Biochemist: A phenylalanine on one of the target's helices sits amid the binder's hydrophobic side chains. The target is molybdenum cofactor biosynthesis protein MoaE from Chloroflexota: MVETRREDFCVDEIIKKMKSPKSGALSIYLGTVREFPEGVGLEFEESSRAAQILGEIRERAIDRFEVEDVAIIHRVGFLGISENIVLVAVSAAHRESAFSACKSIIDDIKDLHKSWGREVWKQKST

The starting minibinder has 84 residues: GLRWREVVRVRVGDATITIYVARLGGNYILIVPIESRSPFAFDYDYIYIILNDDDDDDDDEDVEREATRDVLEFAVSLVLSDAQ

Folding the sequences together gives this model.
Amino acid sequence: MVETRREDFCVDEIIKKMKSPKSGALSIYLGTVREFPEGVGLEFEESSRAAQILGEIRERAIDRFEVEDVAIIHRVGFLGISENIVLVAVSAAHRESAFSACKSIIDDIKDLHKSWGREVWKQKST
Amino acid sequence: GLRWREVVRVRVGDATITIYVARLGGNYILIVPIESRSPFAFDYDYIYIILNDDDDDDDDEDVEREATRDVLEFAVSLVLSDAQ
Repeated sequence: MVETRREDFCVDEIIKKMKSPKSGALSIYLGTVREFPEGVGLEFEESSRAAQILGEIRERAIDRFEVEDVAIIHRVGFLGISENIVLVAVSAAHRESAFSACKSIIDDIKDLHKSWGREVWKQKST
Repeated sequence: GLRWREVVRVRVGDATITIYVARLGGNYILIVPIESRSPFAFDYDYIYIILNDDDDDDDDEDVEREATRDVLEFAVSLVLSDAQ
């Protein structure tokens, strides 16, 4: 599953969807907006290209690693400090595969963030 | 609810990796907060690892120790990739 959406997501709901008695490991990465000097948040415009790239990232991870399922949920719009940005979930029979796939996906998403998303800064008050 | 036990706290560059472990039914659950001082990172704030305790005859202390080591290596690799 790959999704972009404005609405927040709940980590617990994703865990429930992806837990399997057949899986040895479920690895979940949650990225949030950190505080940064003079910043108020991040903005990710809706982008069909970004959604397509997220889909390609998922398909490459499934092709390259021994995993059972991959979910990527990425938010769009304005995200304030501490709000969720992205969730990556990988289920696999073995934790090493889950970790390797998860890291590969995270690295690829960070590459996408070089051209998608921007920092939003405080306006100077008069 | 879950009873969390801190089992690792290490500093890697400007990041602090902490690993908490809890047991819930047949699962080990590890939460890995990664606290970084980087001002412009989108971030690895939390990693949730859920491991089934499904090995029929393994030693529980050895399983937790090996899983914690593997999780730490994973978290360190994320921090080091980000430092580039």

How do they meet?

Structural biologist: That residue is target Phe99. The binder's fourth strand pairs with a target strand, while its helix covers Phe99. Every structure and binding outcome here is computed rather than measured.

Biochemist: The first candidate combines Glu35Trp, Ile49Tyr and Phe74Gln. Binder Glu35 has no steady partner, while strand residue Ile49 and helix residue Phe74 both touch target Phe99. Could these substitutions weaken the interaction?

Structural biologist: Yes, they are predicted to weaken it greatly. No reliable complex emerges, so crowding and lost hydrophobic contact around Phe99 are only plausible explanations.

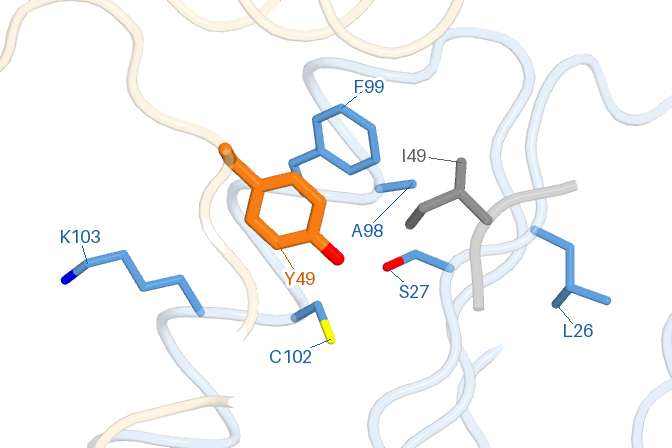
Ile49Tyr overlaid on the earlier pose near target Ser27 and Phe99, with the old side chain gray, the new orange and target residues blue. Throughout, dashed lines are the polar contacts of just the one model drawn; the text counts only contacts that most of the models share.

Biochemist: Binder Phe42 touches target Leu42 and His113, Asn52 pairs with target Gly24, and Leu78 meets target Lys103 and Ile106. How does Phe42Tyr with Asn52Thr and Leu78Ile stack up against the parent sequence?

Structural biologist: Far behind it in predicted binding. Thr52 and Ile78 keep those partners, but Tyr42, in a loop, loses target His113. That may contribute, though no substitution is isolated.

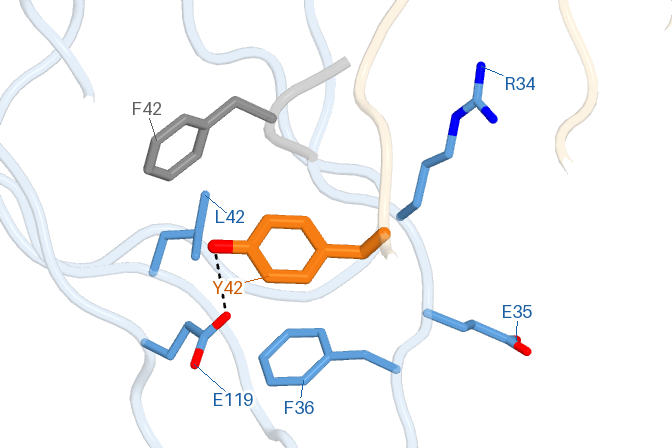
Phe42Tyr near target Arg34 and Leu42, with the old binder overlaid on the new pose.

Biochemist: Next come Phe40Tyr, Ile47Tyr and Ile49Trp. Phe40 and Ile47 only graze the target, whereas Ile49 rests against its Ser27 and Phe99. Can you tell me whether binding improves or worsens?

Structural biologist: It worsens sharply in the model. Tyr47 and Trp49 take over the backbone bonds to target Leu30 and Ile28 from binder Tyr46 and Tyr48. The bulky rings apparently shift the strand pairing by one residue.

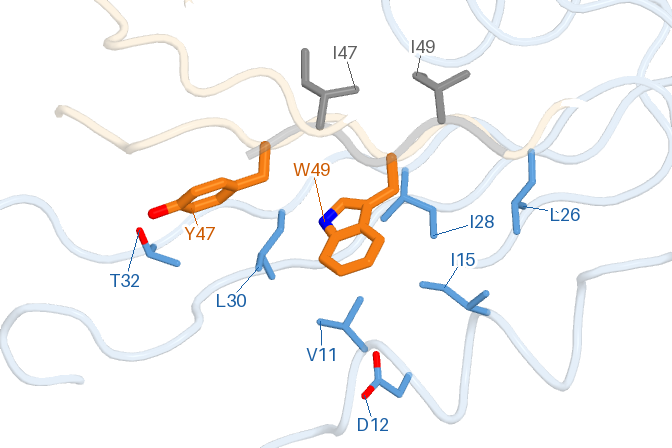
Ile49Trp and Ile47Tyr near target Ile15, Ile28 and Leu30.

Biochemist: Is binding lost with Phe42Arg and Asn52Arg, which replace the ring against target His113 and the residue paired with target Gly24?

Structural biologist: No, it's predicted to be preserved, though the parent sequence stays. Arg42 only brushes target Val33 and Arg34, while Arg52 adds hydrogen bonds to the target backbone at Pro21 and Ser23. Loss and gain may cancel.

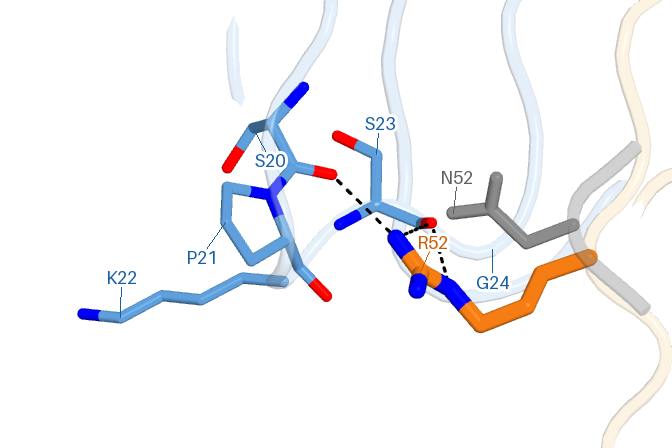
Asn52Arg near target Pro21, Ser23 and Gly24.

Biochemist: Now Phe42Arg and Asn52Arg come with Asp43Phe, removing a salt bridge to target Arg34. Could that weaken the interaction?

Structural biologist: Unlikely; it is expected to strengthen it, and this becomes the parent sequence. Phe43 settles against target Leu42, Ile85 and His113, while Arg42 pairs with target Arg34's backbone and forms a salt bridge with target Glu119. Only Asp43Phe separates this candidate from the previous one, so it makes the difference here, probably by refilling the patch Phe42 vacates.

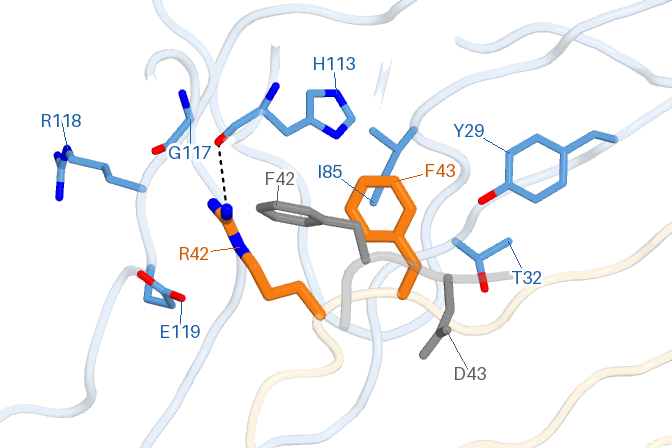
Phe42Arg and Asp43Phe near target Ile85, His113 and Glu119.

Biochemist: Binder Ala41 touches target Arg34, and Asp70 forms a salt bridge with target Arg95. How does Ala41Tyr with Asp70Tyr compare with the new parent sequence?

Structural biologist: Far behind it, by prediction. Tyr70 lies against target Glu96 and Phe99 instead, and binder Ser36 and Arg42 each lose a hydrogen bond. The new packing probably cannot repay the lost polar interactions.

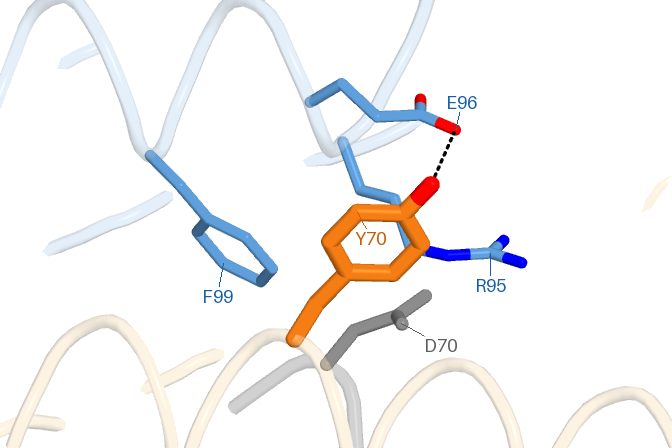
Asp70Tyr near target Arg95, Glu96 and Phe99.

Biochemist: Binder Ile47 just reaches target Ile28, and Glu66 skims target Arg95. Do Ile47Leu and Glu66Lys improve or worsen binding?

Structural biologist: They improve predicted binding, and both are carried forward. Leu47 rests on target Tyr29, while Lys66 remains peripheral. Leucine's shape may fit the ring better, but the charge reversal could also contribute.

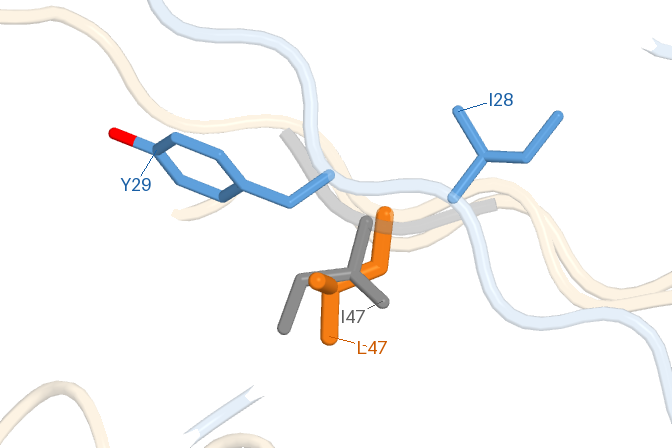
Ile47Leu beside target Ile28 and Tyr29.

Biochemist: Binder Ser38 has a backbone hydrogen bond to target Arg34, and Ala67 grazes target Arg95. Is binding lost with Ser38Leu and Ala67Phe?

Structural biologist: No, modelled binding holds, but neither is kept. Leu38 retains the bond, which needs no particular side chain, and Phe67 leans on Arg95 without evident benefit.

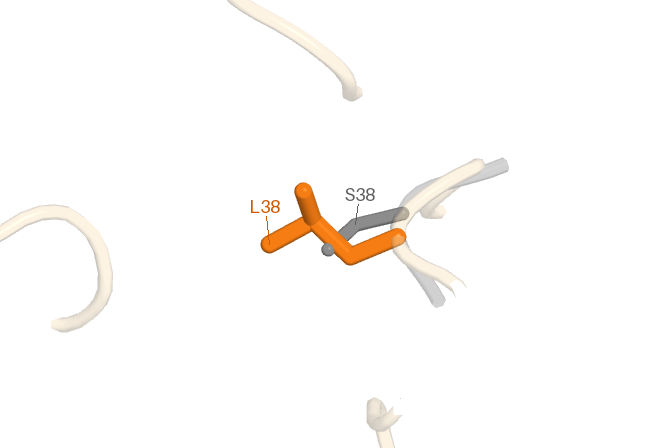
Ser38Leu, with no target residue close enough to draw.

Biochemist: Binder Ala41 contacts target Arg34, Asp45 hydrogen-bonds to target Tyr29, and Tyr48 covers target Val11, Ile28 and Leu30. Could Ala41Met, Asp45Val and Tyr48Phe weaken the interaction?

Structural biologist: Unlikely; it is predicted to stay similar, so the parent sequence stands. Met41 keeps a backbone bond, Val45 touches Tyr29 without the hydrogen bond, and Phe48 covers the same patch, suggesting the hydroxyl is dispensable.

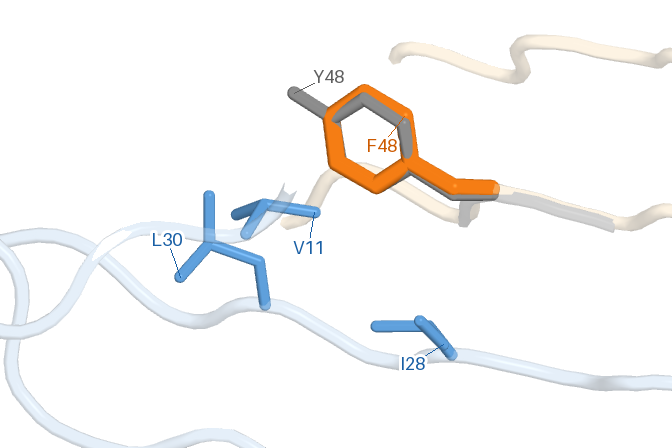
Tyr48Phe against target Val11, Ile28 and Leu30.

Biochemist: Binder Arg37 brushes target Arg34, Ile50 meets target Ile15 and Leu26, and Phe74 spans target Phe99, Cys102 and Lys103. How does Arg37Glu with Ile50Phe and Phe74Ile stack up?

Structural biologist: Far behind the parent sequence in computed binding. Phe50 trades target Ile15 for Lys19, and Ile74 misses Cys102. Both strand and helix may fit less snugly.

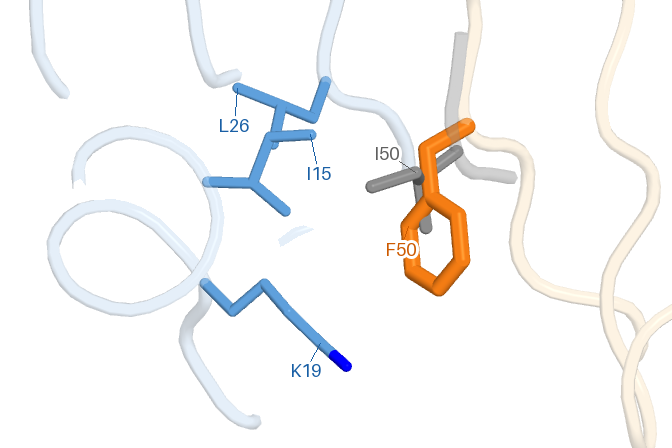
Ile50Phe near target Ile15, Lys19 and Leu26.

Biochemist: Take Asn27Gly, Phe74Met and Leu78Ala. Asn27 hardly reaches target Lys19, while Phe74 and Leu78 cover the target helix from Phe99 to Ile106. Does binding improve or worsen?

Structural biologist: It is predicted to worsen greatly, with no dependable placement of the binder. Shrinking neighboring hydrophobic side chains probably removes too much of the helix's contact surface.

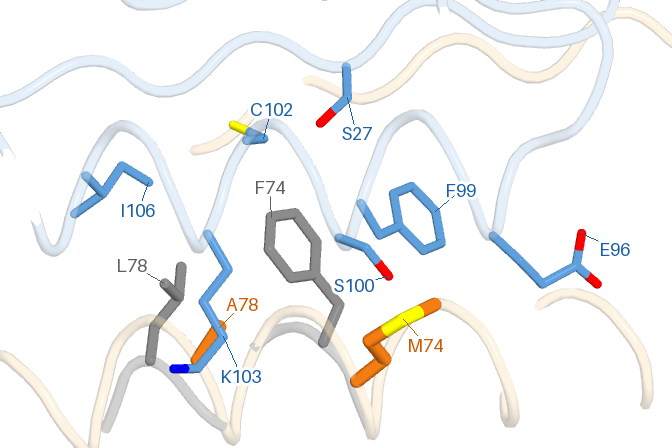
Phe74Met and Leu78Ala overlaid on the earlier pose near target Phe99, Lys103 and Ile106.

Biochemist: Is binding lost with Phe43Tyr, Phe74Leu and Leu78Arg, which alter that same helix pair and the ring against target Ile85?

Structural biologist: Yes, predicted binding declines steeply, and the arrangement is too uncertain to assign contacts. One possibility is that Arg78 brings an unwelcome positive charge beside target Lys103.

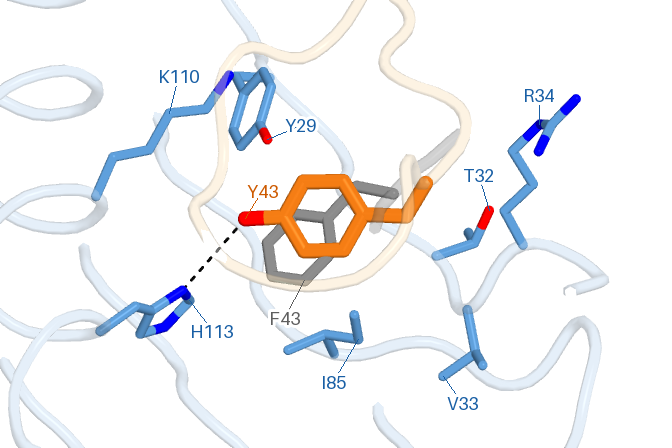
Phe43Tyr near target Tyr29, Ile85 and His113.

Biochemist: Could Ile50Asn and Asp70Asn weaken the interaction, given the packing against target Ile15 and Leu26 and the salt bridge to target Arg95?

Structural biologist: Unlikely; it stays similar in the model, and neither is adopted. Asn50 loses the packing but keeps its backbone bond to Leu26, and Asn70 hydrogen-bonds to Arg95. Those bonds may suffice.

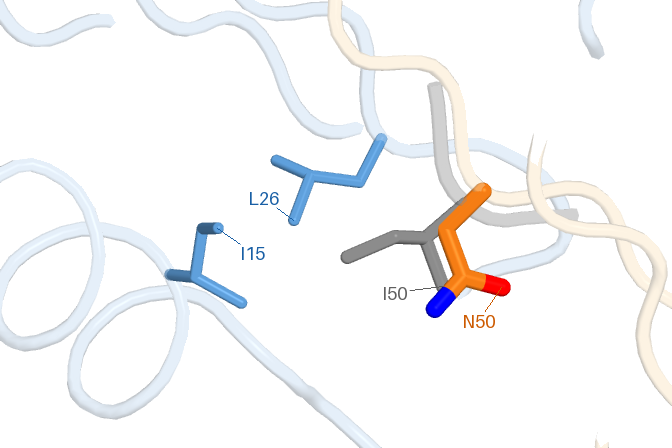
Ile50Asn near target Ile15 and Leu26.

Biochemist: Binder Ala41 touches target Arg34, Lys66 grazes target Arg95, and Phe74 sits on target Phe99. How does Ala41Phe with Lys66Glu and Phe74Asn compare with the parent sequence?

Structural biologist: Far behind it in predicted binding, with no trustworthy complex. I suspect the small, polar Asn74 cannot cover Phe99, although the other substitutions may share responsibility.

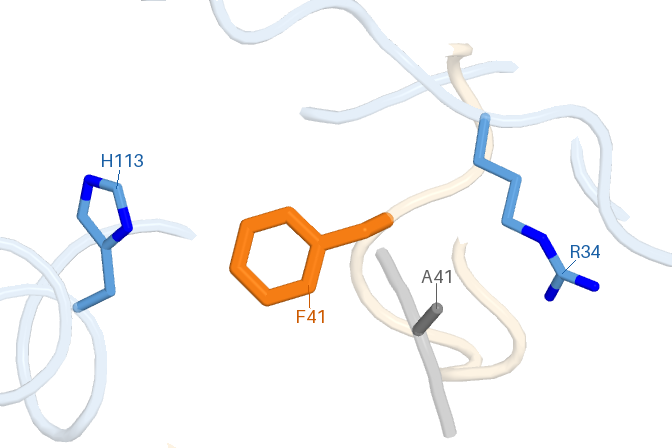
Ala41Phe overlaid on the earlier pose near target Arg34 and His113.

Biochemist: Can you tell me whether Ala41Val and Ile50Ser, at the contacts with target Arg34, Ile15 and Leu26, improve or worsen binding?

Structural biologist: Neither; the prediction looks neutral, and the parent sequence remains. Both positions lose packing but retain their backbone bonds. Binder Tyr48 shifts toward target Ile15, perhaps compensating.

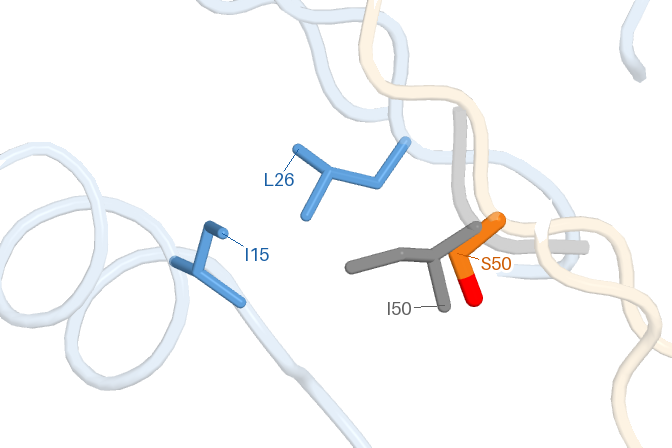
Ile50Ser near target Ile15 and Leu26.

Biochemist: Binder Phe43 touches target Leu42, Ile85 and His113, and Ile50 still meets target Ile15 and Leu26. Is binding lost with Phe43Trp and Ile50Leu?

Structural biologist: No, it's expected to be preserved, without displacing the parent sequence. Trp43 exchanges target Leu42 for Val86, and Leu50 still touches Ile15. The patch seems to accommodate a larger ring.

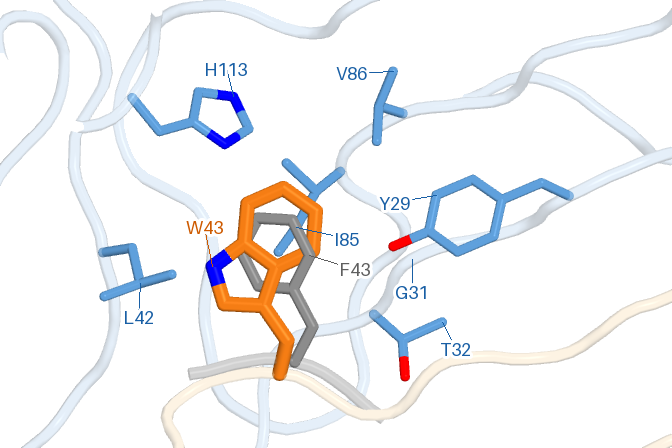
Phe43Trp near target Ile85, Val86 and His113.

Biochemist: Binder Ile49 and Phe74 share target Phe99, and Lys66 skims target Arg95. Could Ile49Val, Lys66Arg and Phe74Met weaken the interaction?

Structural biologist: Yes, the model suggests they weaken it. Val49 and Met74 both reach Phe99, but Met74 lacks the ring's contacts with target Cys102 and Lys103, and Arg66 puts positive charge near Arg95. Either could hurt.

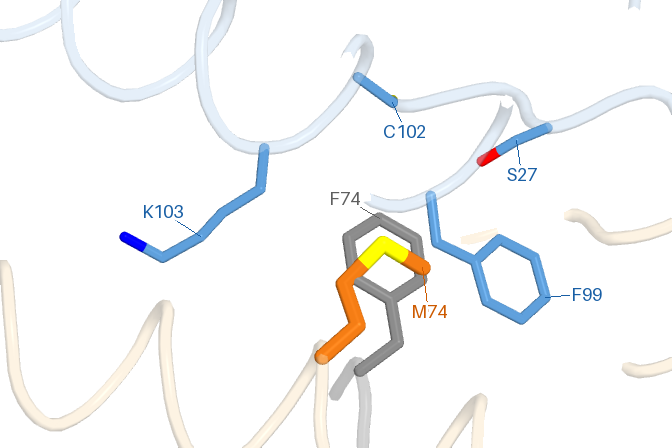
Phe74Met near target Phe99, Cys102 and Lys103.

Biochemist: Binder Tyr44 contacts target Thr32 and Arg34, Asp45 bonds to target Tyr29, and Leu78 meets target Lys103 and Ile106. How does Tyr44Asp with Asp45Gln and Leu78Ile stack up?

Structural biologist: Ahead of the parent sequence in predicted binding, so all are kept. Those contacts persist, Gln45 adds a hydrogen bond to target Lys110, and Arg42 gains packing against target Phe36, Leu42 and Glu119. Glutamine's reach and an acidic Asp44 near Arg34 may both help.

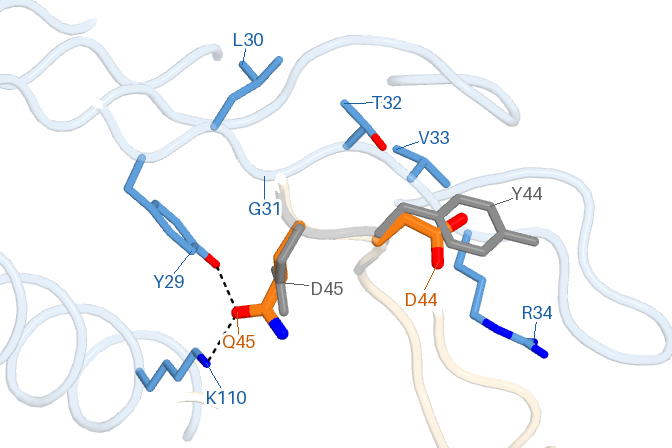
Tyr44Asp and Asp45Gln near target Tyr29, Arg34 and Lys110.

Biochemist: Which design is best overall?

Structural biologist: That one, with predicted binding far better than the start. It carries Phe42Arg, Asp43Phe, Tyr44Asp, Asp45Gln, Ile47Leu, Asn52Arg, Glu66Lys and Leu78Ile: GLRWREVVRVRVGDATITIYVARLGGNYILIVPIESRSPFARFDQYLYIILRDDDDDDDDEDVERKATRDVLEFAVSIVLSDAQ

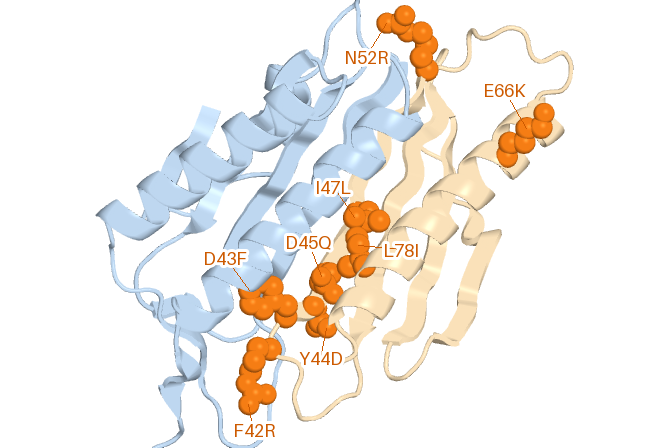
The final complex, with the target pale blue, the binder pale orange and side chains that differ from the start as orange spheres.

Biochemist: What does this target want from a binder?

Structural biologist: The predictions favor a strand paired along the target backbone from Gly24 to Arg34. On the binder, they favor phenylalanine or tryptophan at 43, an aromatic ring at 48, and Gln45 and Leu47 against target Tyr29. Arginines at 42 and 52 supply polar contacts at either end, while 50 tolerates small polar residues.

Against the target helix, they favor binder Ile49, Phe74, leucine or isoleucine at 78, and aspartate or asparagine at 70 for target Arg95. They argue against large rings at 49, 50 or 70, and against replacing Phe74. Every candidate lacking that ring fares worse, though each also carries other substitutions.